Engineer: The target is a bacterial protein containing a dinitrogenase iron-molybdenum cofactor biosynthesis domain. Its site combines a helical surface with neighbouring loops.

The target sequence is: MPAKRLIAVAADDDRGLESEVSHHFGRCPYYVIVESEDGRIGPVRVVSNPYYDEHSPGQVPMFIKSQGIAVMIAGGMGSRAKEIFDHHGIEVATGAQGTVRRTLEDYLGGRLSGYDPCSGRDGGHDHGDCH

The starting minibinder, 86 residues long, is: SLSKKERRKEFRKLAKRFNKKAKKLKKESTLPEKIFEEMLLLYEYYLEELEMDDNITEKDLRNVEKAIDQFEKDIKKKEKEVAAQQ

The predicted pose of the binder on its target:
Amino acid sequence: MPAKRLIAVAADDDRGLESEVSHHFGRCPYYVIVESEDGRIGPVRVVSNPYYDEHSPGQVPMFIKSQGIAVMIAGGMGSRAKEIFDHHGIEVATGAQGTVRRTLEDYLGGRLSGYDPCSGRDGGHDHGDCH
Amino acid sequence: SLSKKERRKEFRKLAKRFNKKAKKLKKESTLPEKIFEEMLLLYEYYLEELEMDDNITEKDLRNVEKAIDQFEKDIKKKEKEVAAQQ
Repeated sequence: MPAKRLIAVAADDDRGLESEVSHHFGRCPYYVIVESEDGRIGPVRVVSNPYYDEHSPGQVPMFIKSQGIAVMIAGGMGSRAKEIFDHHGIEVATGAQGTVRRTLEDYLGGRLSGYDPCSGRDGGHDHGDCH
Repeated sequence: SLSKKERRKEFRKLAKRFNKKAKKLKKESTLPEKIFEEMLLLYEYYLEELEMDDNITEKDLRNVEKAIDQFEKDIKKKEKEVAAQQ
């Protein structure tokens, strides 16, 4: 039987698939969590980031792991965060822009993949410029 | 109140203070190196997220100061837990 995969997308608002993708995975107010099976978008839920204003480091990546997330998608991510996700076997995709829906379609379609170490620094455009 | 530029400068000072404390704690720690480095990585990620933010607030600066103290507390707590298992 095909395994369900949980995909989390960092989001700036709580509109689900129509939410804007957040540039930061750890300082975003919401995550849109989507069940995917056989490359299709399944059930969607929006979860508040319980550590949005938190001063205790490390809680966001462990929160993501605790949700059973297999893939973390955001506009950007730092190399230390990438290292944490690698240690826990969570796939990372950065460089996402626009809506969560568009981002998921691009990810599932193979047009969005991989980690760009400069993705967190260019102010949220197409990530061709690392400042 | 501090300007955006002044807040970033203050953040960099706090990050340097964290690094100095982490080096001292590493020298003095009874923890296995792997455990210490895993705990350190969580704090380094936290500072990295703030450094990438283009508008560090004064609340963020206060939180970094608390995190510096909390890292030492976390290390000391973990040392006691490991010792109790032996």

Analyst: All structures and binding outcomes here come from computation, not measurement. The binder's second helix lies against target Phe25, Pro57, Pro61, Arg80 and Ile84, while its third helix reaches target Arg27 and His55. Each round is compared with the baseline, the best design so far.

Engineer: What happens with p.Glu38Met, p.Leu42Tyr and p.Asn63Arg?

Analyst: The modelled interface improves, and all three enter the baseline. On the second helix, Met38 meets target His87, where glutamate had no stable partner. Tyr42 keeps leucine's contacts with target Gly58 and Ile84, reaches Met62 and hydrogen-bonds to His88. On the third helix, Arg63 only grazes target His55, which asparagine rested against. The added packing and hydrogen bond plausibly help, but no substitution is isolated.

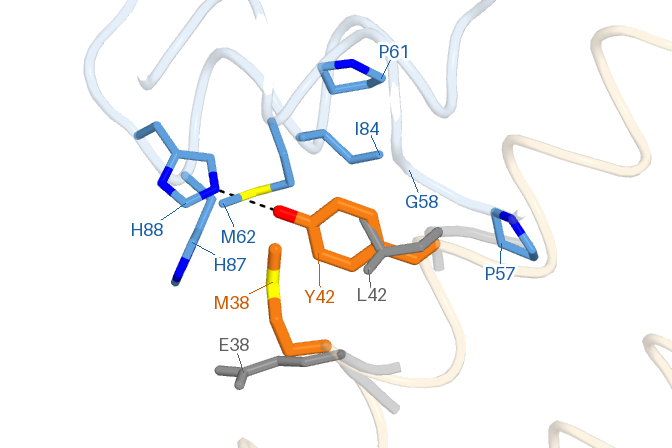
Substitutions p.Leu42Tyr and p.Glu38Met near target Met62, Ile84, His87 and His88, with old side chains gray, new ones orange and target residues blue. Throughout, dashed lines are the polar contacts of just the one model drawn; only those that persist from model to model count as bonds in the text.

Engineer: And p.Tyr46Arg, p.Glu48Asn and p.Glu51Leu?

Analyst: Computed binding goes down sharply, and the variant cannot be placed reliably. In the baseline, Tyr46 covers target His55 to Pro57, Glu51 has no lasting contact, and Glu48 hydrogen-bonds to the backbone of target Ser79 and Arg80. A carboxylate suits the exposed amides at a helix's start, which shorter, neutral asparagine may serve poorly.

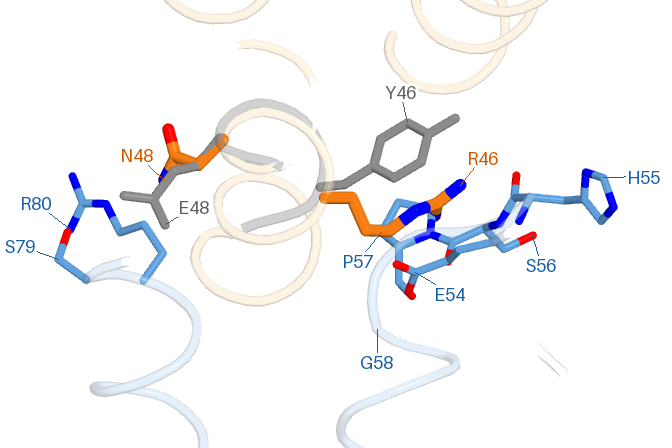
Substitutions p.Glu48Asn and p.Tyr46Arg, overlaid on the earlier pose, near target His55, Pro57, Ser79 and Arg80.

Engineer: What about p.Tyr45Arg with p.Glu51Leu?

Analyst: The predicted effect is strongly negative, with no dependable binding arrangement. Binder Tyr45 normally sits among target Phe25, Pro61, Ala81 and Ile84, beside Arg80. Arginine would bring charge into a largely nonpolar pocket next to another positive group, though Leu51 may contribute too.

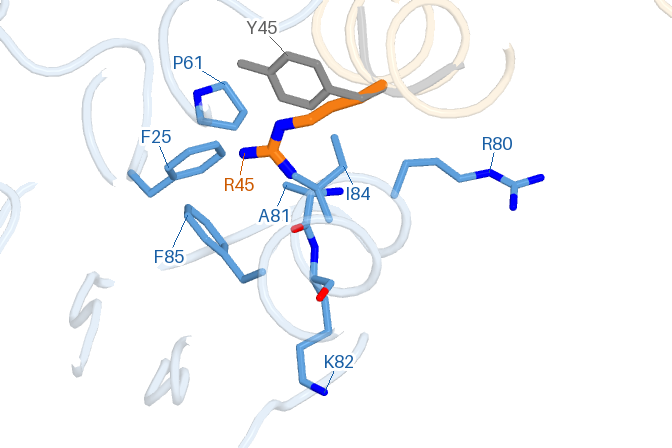
Substitution p.Tyr45Arg, overlaid on the earlier pose, among target Phe25, Pro61, Arg80 and Ile84.

Engineer: How do p.Tyr43Val, p.Glu49Phe and p.Met52Gln fare?

Analyst: This variant is predicted to bind more weakly. Val43 loses most of tyrosine's contact with target Pro57. Phe49 replaces a salt bridge to target Arg27 with packing and a backbone hydrogen bond. Gln52 trades packing against target Gly120 and Arg121 for a hydrogen bond to Gly120. The new contacts apparently do not repay the losses.

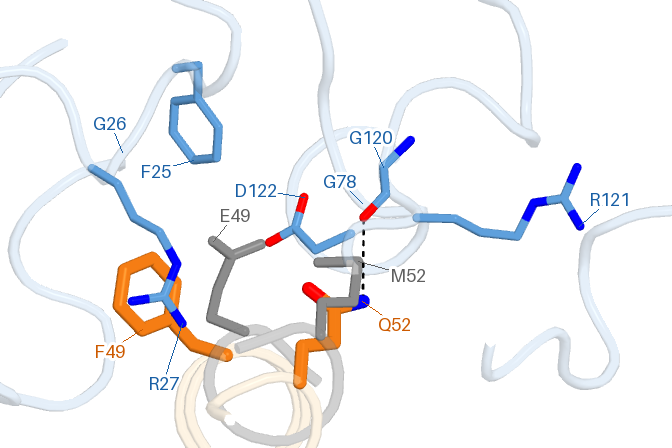
Substitutions p.Glu49Phe and p.Met52Gln near target Gly26, Arg27 and Gly120.

Engineer: What comes of p.Tyr42Val and p.Glu48Tyr?

Analyst: The modelled interface deteriorates severely, leaving the binder's placement uncertain. Valine cannot supply Tyr42's hydrogen bond to target His88, and a bulky ring replaces the carboxylate facing target Ser79 and Arg80. Either could be responsible.

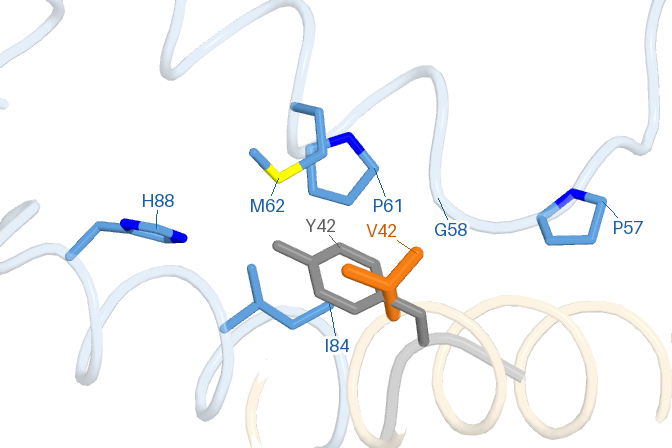
Substitution p.Tyr42Val beside target Met62, Ile84 and His88.

Engineer: And p.Arg63Met alone?

Analyst: Computed binding is about the same, so Arg63 stays. Methionine rests on target Glu54, in a loop that arginine only brushes. The positive charge seems dispensable in this baseline.

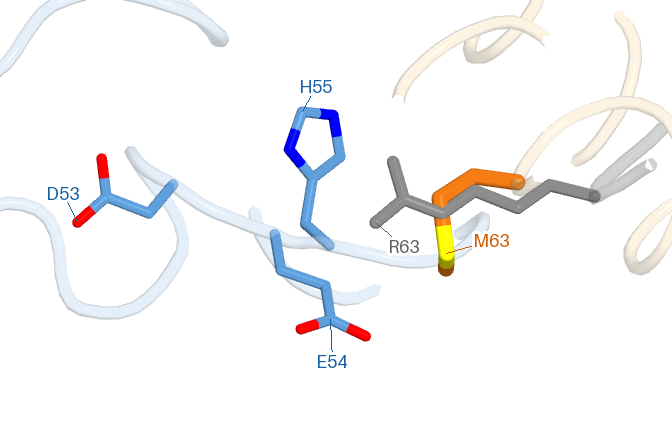
Substitution p.Arg63Met beside target Asp53, Glu54 and His55.

Engineer: What does p.Gln70Met do?

Analyst: The predicted effect is neutral, and it is not kept. This third-helix glutamine has no stable target partner, and methionine merely skims target Ser56 and Pro57, probably burying too little surface to matter.

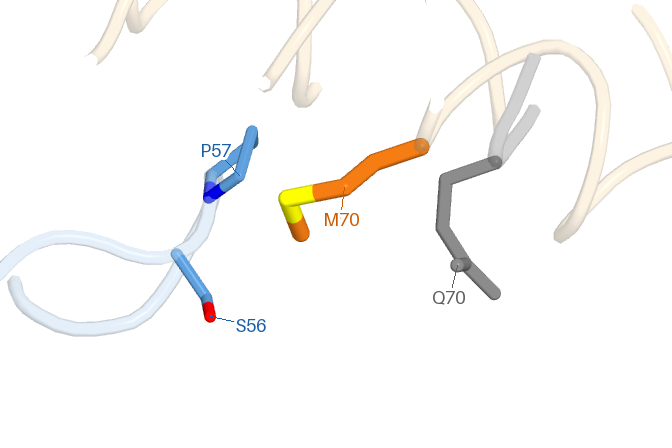
Substitution p.Gln70Met near target Ser56 and Pro57.

Engineer: How about p.Tyr46Phe?

Analyst: Computed binding holds level, and the baseline stands. Without its hydroxyl, the ring no longer sits consistently on target His55, Ser56 and Pro57, suggesting that those contacts contribute little.

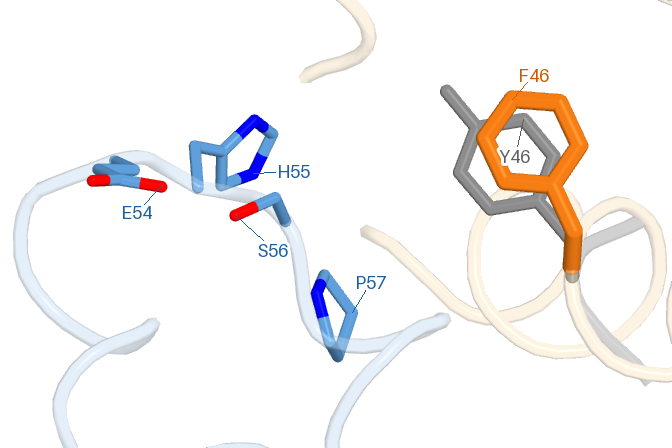
Substitution p.Tyr46Phe beside target His55, Ser56 and Pro57.

Engineer: And p.Tyr46Leu together with p.Glu48Met?

Analyst: The design is predicted to bind far more weakly, and no trustworthy complex emerges. Methionine cannot reproduce Glu48's hydrogen bonds to target Ser79 and Arg80. Since the previous round tolerates losing Tyr46's contacts, position 48 is the likelier cause, although leucine is not tested alone.

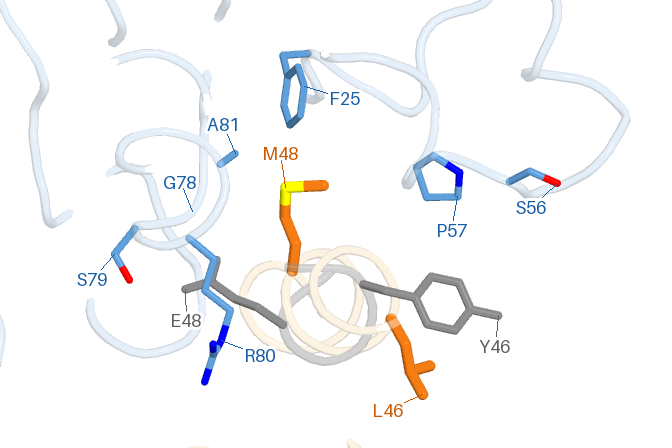
Substitutions p.Glu48Met and p.Tyr46Leu near target Pro57, Ser79, Arg80 and Ala81.

Engineer: What follows from p.Arg12Trp and p.Glu44Lys?

Analyst: Computed binding goes down. Position 12, on the binder's first helix, has no persistent target contact with either side chain. Glu44 forms a salt bridge with target Arg80, whereas lysine puts a like charge beside it. Repulsion is the natural inference, though tryptophan could affect the binder's fold.

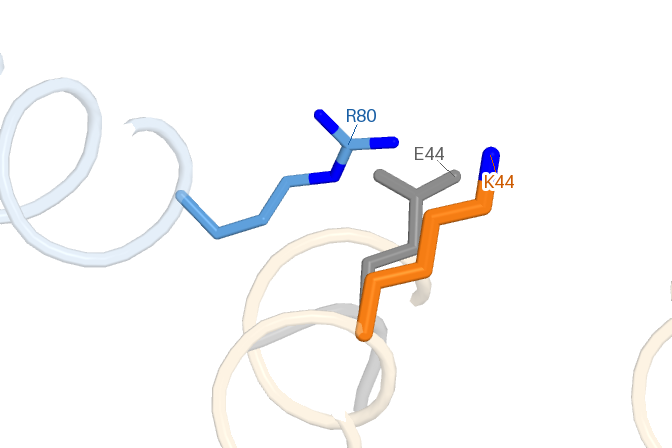
Substitution p.Glu44Lys beside target Arg80.

Engineer: What about p.Phe11Leu?

Analyst: It is predicted to bind more tightly, and Leu11 joins the baseline. Neither side chain at this first-helix position engages the target. Binder Glu48 gains a hydrogen bond to the backbone of target Ala81, but that also appears in rounds without improvement, so the contacts do not explain the gain.

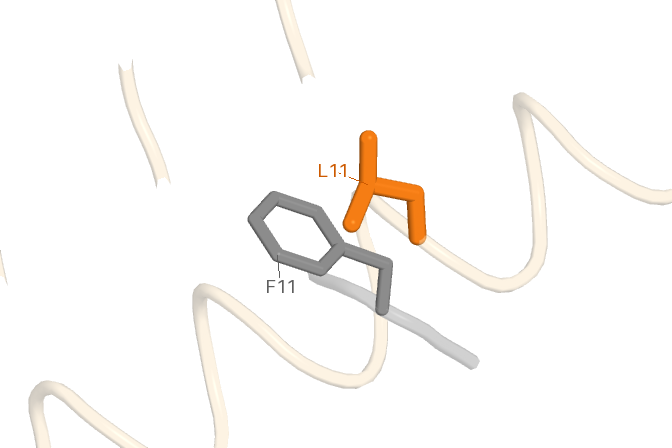
Substitution p.Phe11Leu, with no target residue close enough to draw.

Engineer: And p.Lys77Ala?

Analyst: Predicted binding is essentially unchanged, so lysine remains. This third-helix position makes no regular target contact before or after.

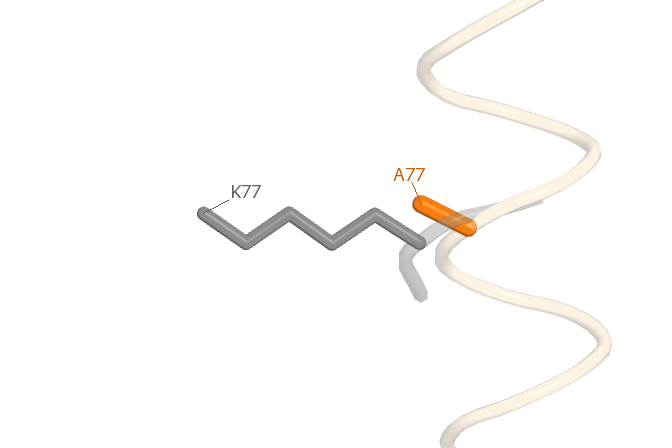
Substitution p.Lys77Ala, with no target residue within drawing range.

Engineer: How do p.Tyr45Val, p.Glu48Met and p.Asp60Glu turn out?

Analyst: The modelled interface deteriorates greatly. Val45 stays in the pocket but no longer reaches target Pro61. Met48 touches target Arg80 but loses the backbone hydrogen bonds to Ser79, Arg80 and Ala81. Glu60 preserves the salt bridge to target Arg27, so the other two substitutions are the likelier causes.

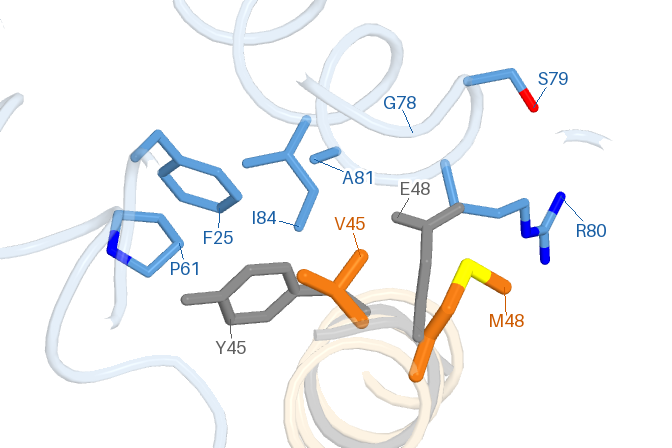
Substitutions p.Tyr45Val and p.Glu48Met near target Phe25, Pro61, Ser79 and Arg80.

Engineer: What of p.Leu41Phe with p.Asp53Tyr?

Analyst: The predicted effect is negative. Phe41 contacts target Arg80, Glu83 and Ile84 as leucine does, but binder Met38 and Tyr42 lose their contacts with target His87, Met62 and His88, perhaps displaced by the larger ring. In the binder's loop, Tyr53 lies against target His24 and Arg27 but gives up the salt bridge to Arg27. Both changes may carry a cost.

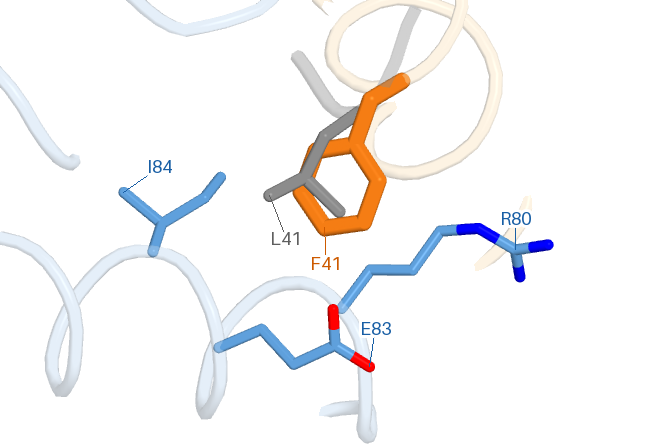
Substitution p.Leu41Phe against target Arg80, Glu83 and Ile84.

Engineer: And p.Leu41Ile, p.Glu44Lys and p.Glu49Asp?

Analyst: Computed binding goes down steeply. Ile41 keeps leucine's partners, while position 49 shifts from target Phe25 to Arg27. Lys44 again replaces the salt bridge to target Arg80 with a like charge. That reversal probably hurts, though the other substitutions may deepen the loss.

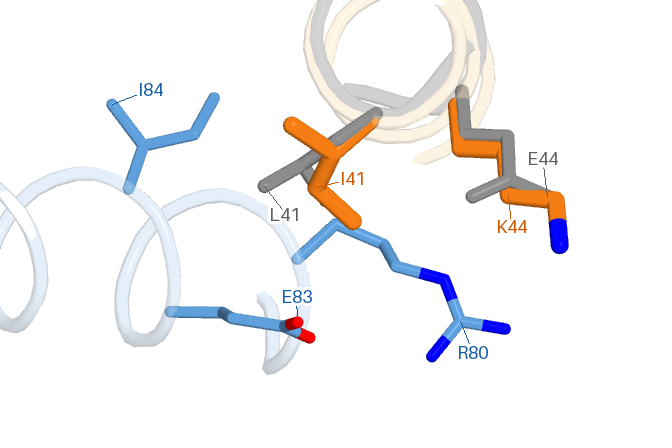
Substitutions p.Leu41Ile and p.Glu44Lys near target Arg80, Glu83 and Ile84.

Engineer: What happens with p.Tyr45Leu and p.Asp53Glu?

Analyst: This pair is predicted to bind more weakly. Leu45 touches the same target residues as tyrosine, and binder Glu53 retains the salt bridge to target Arg27, so their contacts reveal little. Leucine may fill the pocket less fully than an aromatic ring.

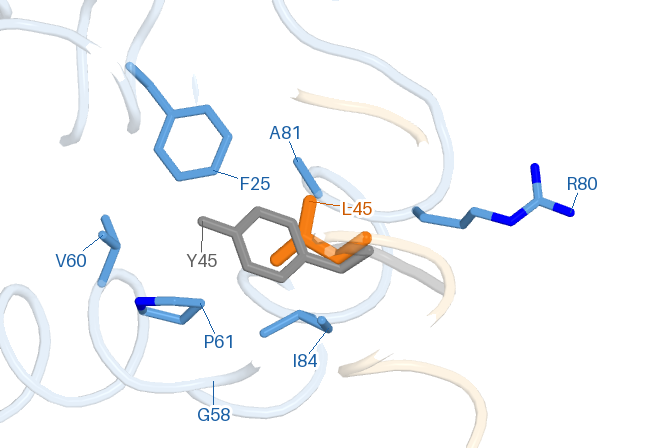
Substitution p.Tyr45Leu among target Phe25, Pro61, Ala81 and Ile84.

Engineer: How about p.Met38Ser, p.Tyr46Leu and p.Glu49Tyr?

Analyst: The predicted effect is heavily negative, and the geometry is too uncertain to read. The original side chains meet target His87, the His55 to Pro57 loop and Phe25, respectively. Serine may be too short and tyrosine too bulky, but the three effects cannot be separated.

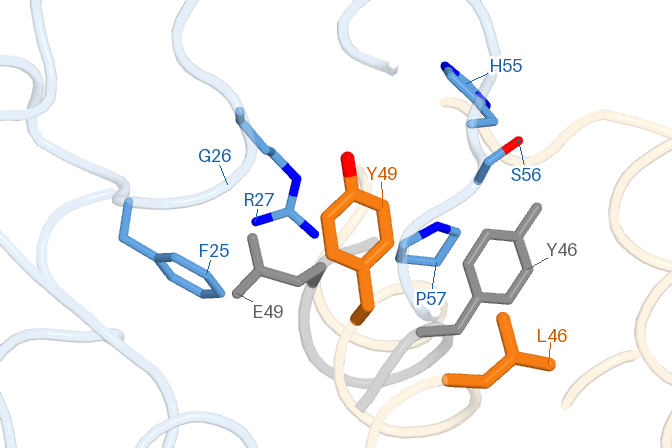
Substitutions p.Glu49Tyr and p.Tyr46Leu near target Phe25, Arg27, His55 and Pro57.

Engineer: And p.Tyr46Asn with p.Met52Leu?

Analyst: Computed binding hardly moves, and neither is adopted. Asn46 keeps contact with target Pro57 and hydrogen-bonds to the backbone of Gly58 instead of His55. Leu52 leaves target Met77 and Gly78, keeps Gly120 and adds Arg121. These look like roughly even exchanges.

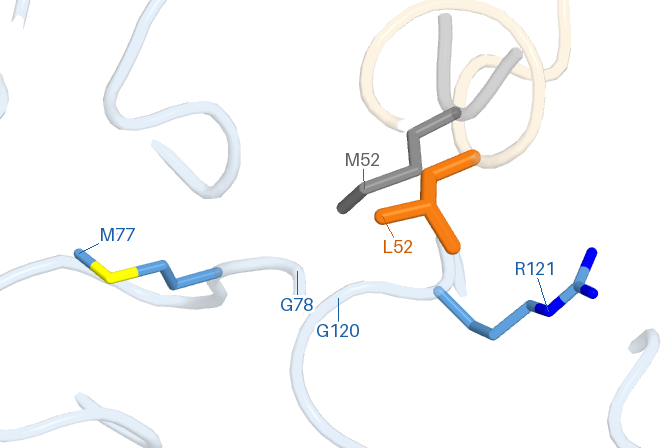
Substitution p.Met52Leu near target Met77, Gly78, Gly120 and Arg121.

Engineer: What do p.Asp54Pro and p.Ala67Val give?

Analyst: Computed binding goes up, and both are kept. On the third helix, Val67 reaches target His55 and Pro57, where alanine had no stable contact. Pro54 grazes target His24, unlike aspartate, and may stiffen the binder's loop. Binder Tyr45 also gains a hydrogen bond to target Glu54, while binder Tyr46 moves from target His55 and Ser56 to Glu54. Either substitution could drive the gain.

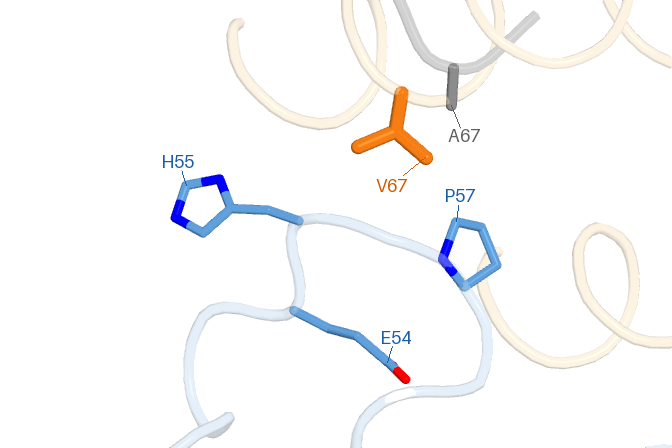
Substitution p.Ala67Val beside target Glu54, His55 and Pro57.

Engineer: Which design is best overall?

Analyst: That one, carrying p.Phe11Leu, p.Glu38Met, p.Leu42Tyr, p.Asp54Pro, p.Asn63Arg and p.Ala67Val. It is predicted to bind far more tightly than the start, with a confidently modelled interface.

Its sequence is: SLSKKERRKELRKLAKRFNKKAKKLKKESTLPEKIFEMMLLYYEYYLEELEMDPNITEKDLRRVEKVIDQFEKDIKKKEKEVAAQQ

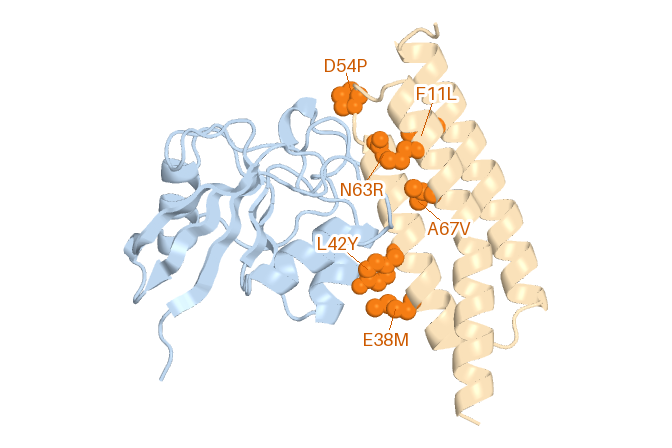
The final complex, with the target pale blue, the binder pale orange and side chains that differ from the start as orange spheres.

Engineer: So what does this target want from a binder?

Analyst: The predictions favor a second helix combining nonpolar packing with well-placed acids. Binder Tyr45 fills the pocket formed by target Phe25, Pro61, Ala81 and Ile84. Binder Glu48 accepts backbone hydrogen bonds from target Ser79 to Ala81, and binder Glu44 pairs with target Arg80. Every variant altering one of these three lowers computed binding, although always alongside other substitutions.

Around that core, the favored design puts Met38, Leu41 and Tyr42 against the target helix bearing Ile84, His87 and His88. It also sets the small, nonpolar Val67 against target Pro57, and binder Asp53 and Asp60 beside target Arg27. Leu11 helps in the predictions without a direct contact, while binder positions 46, 63, 70 and 77 tolerate some change.

The predictions argue against positive charge near target Arg80, smaller side chains at binder position 45, losing the carboxylate at 48, and replacing the acids at 49 or 53 with aromatic rings.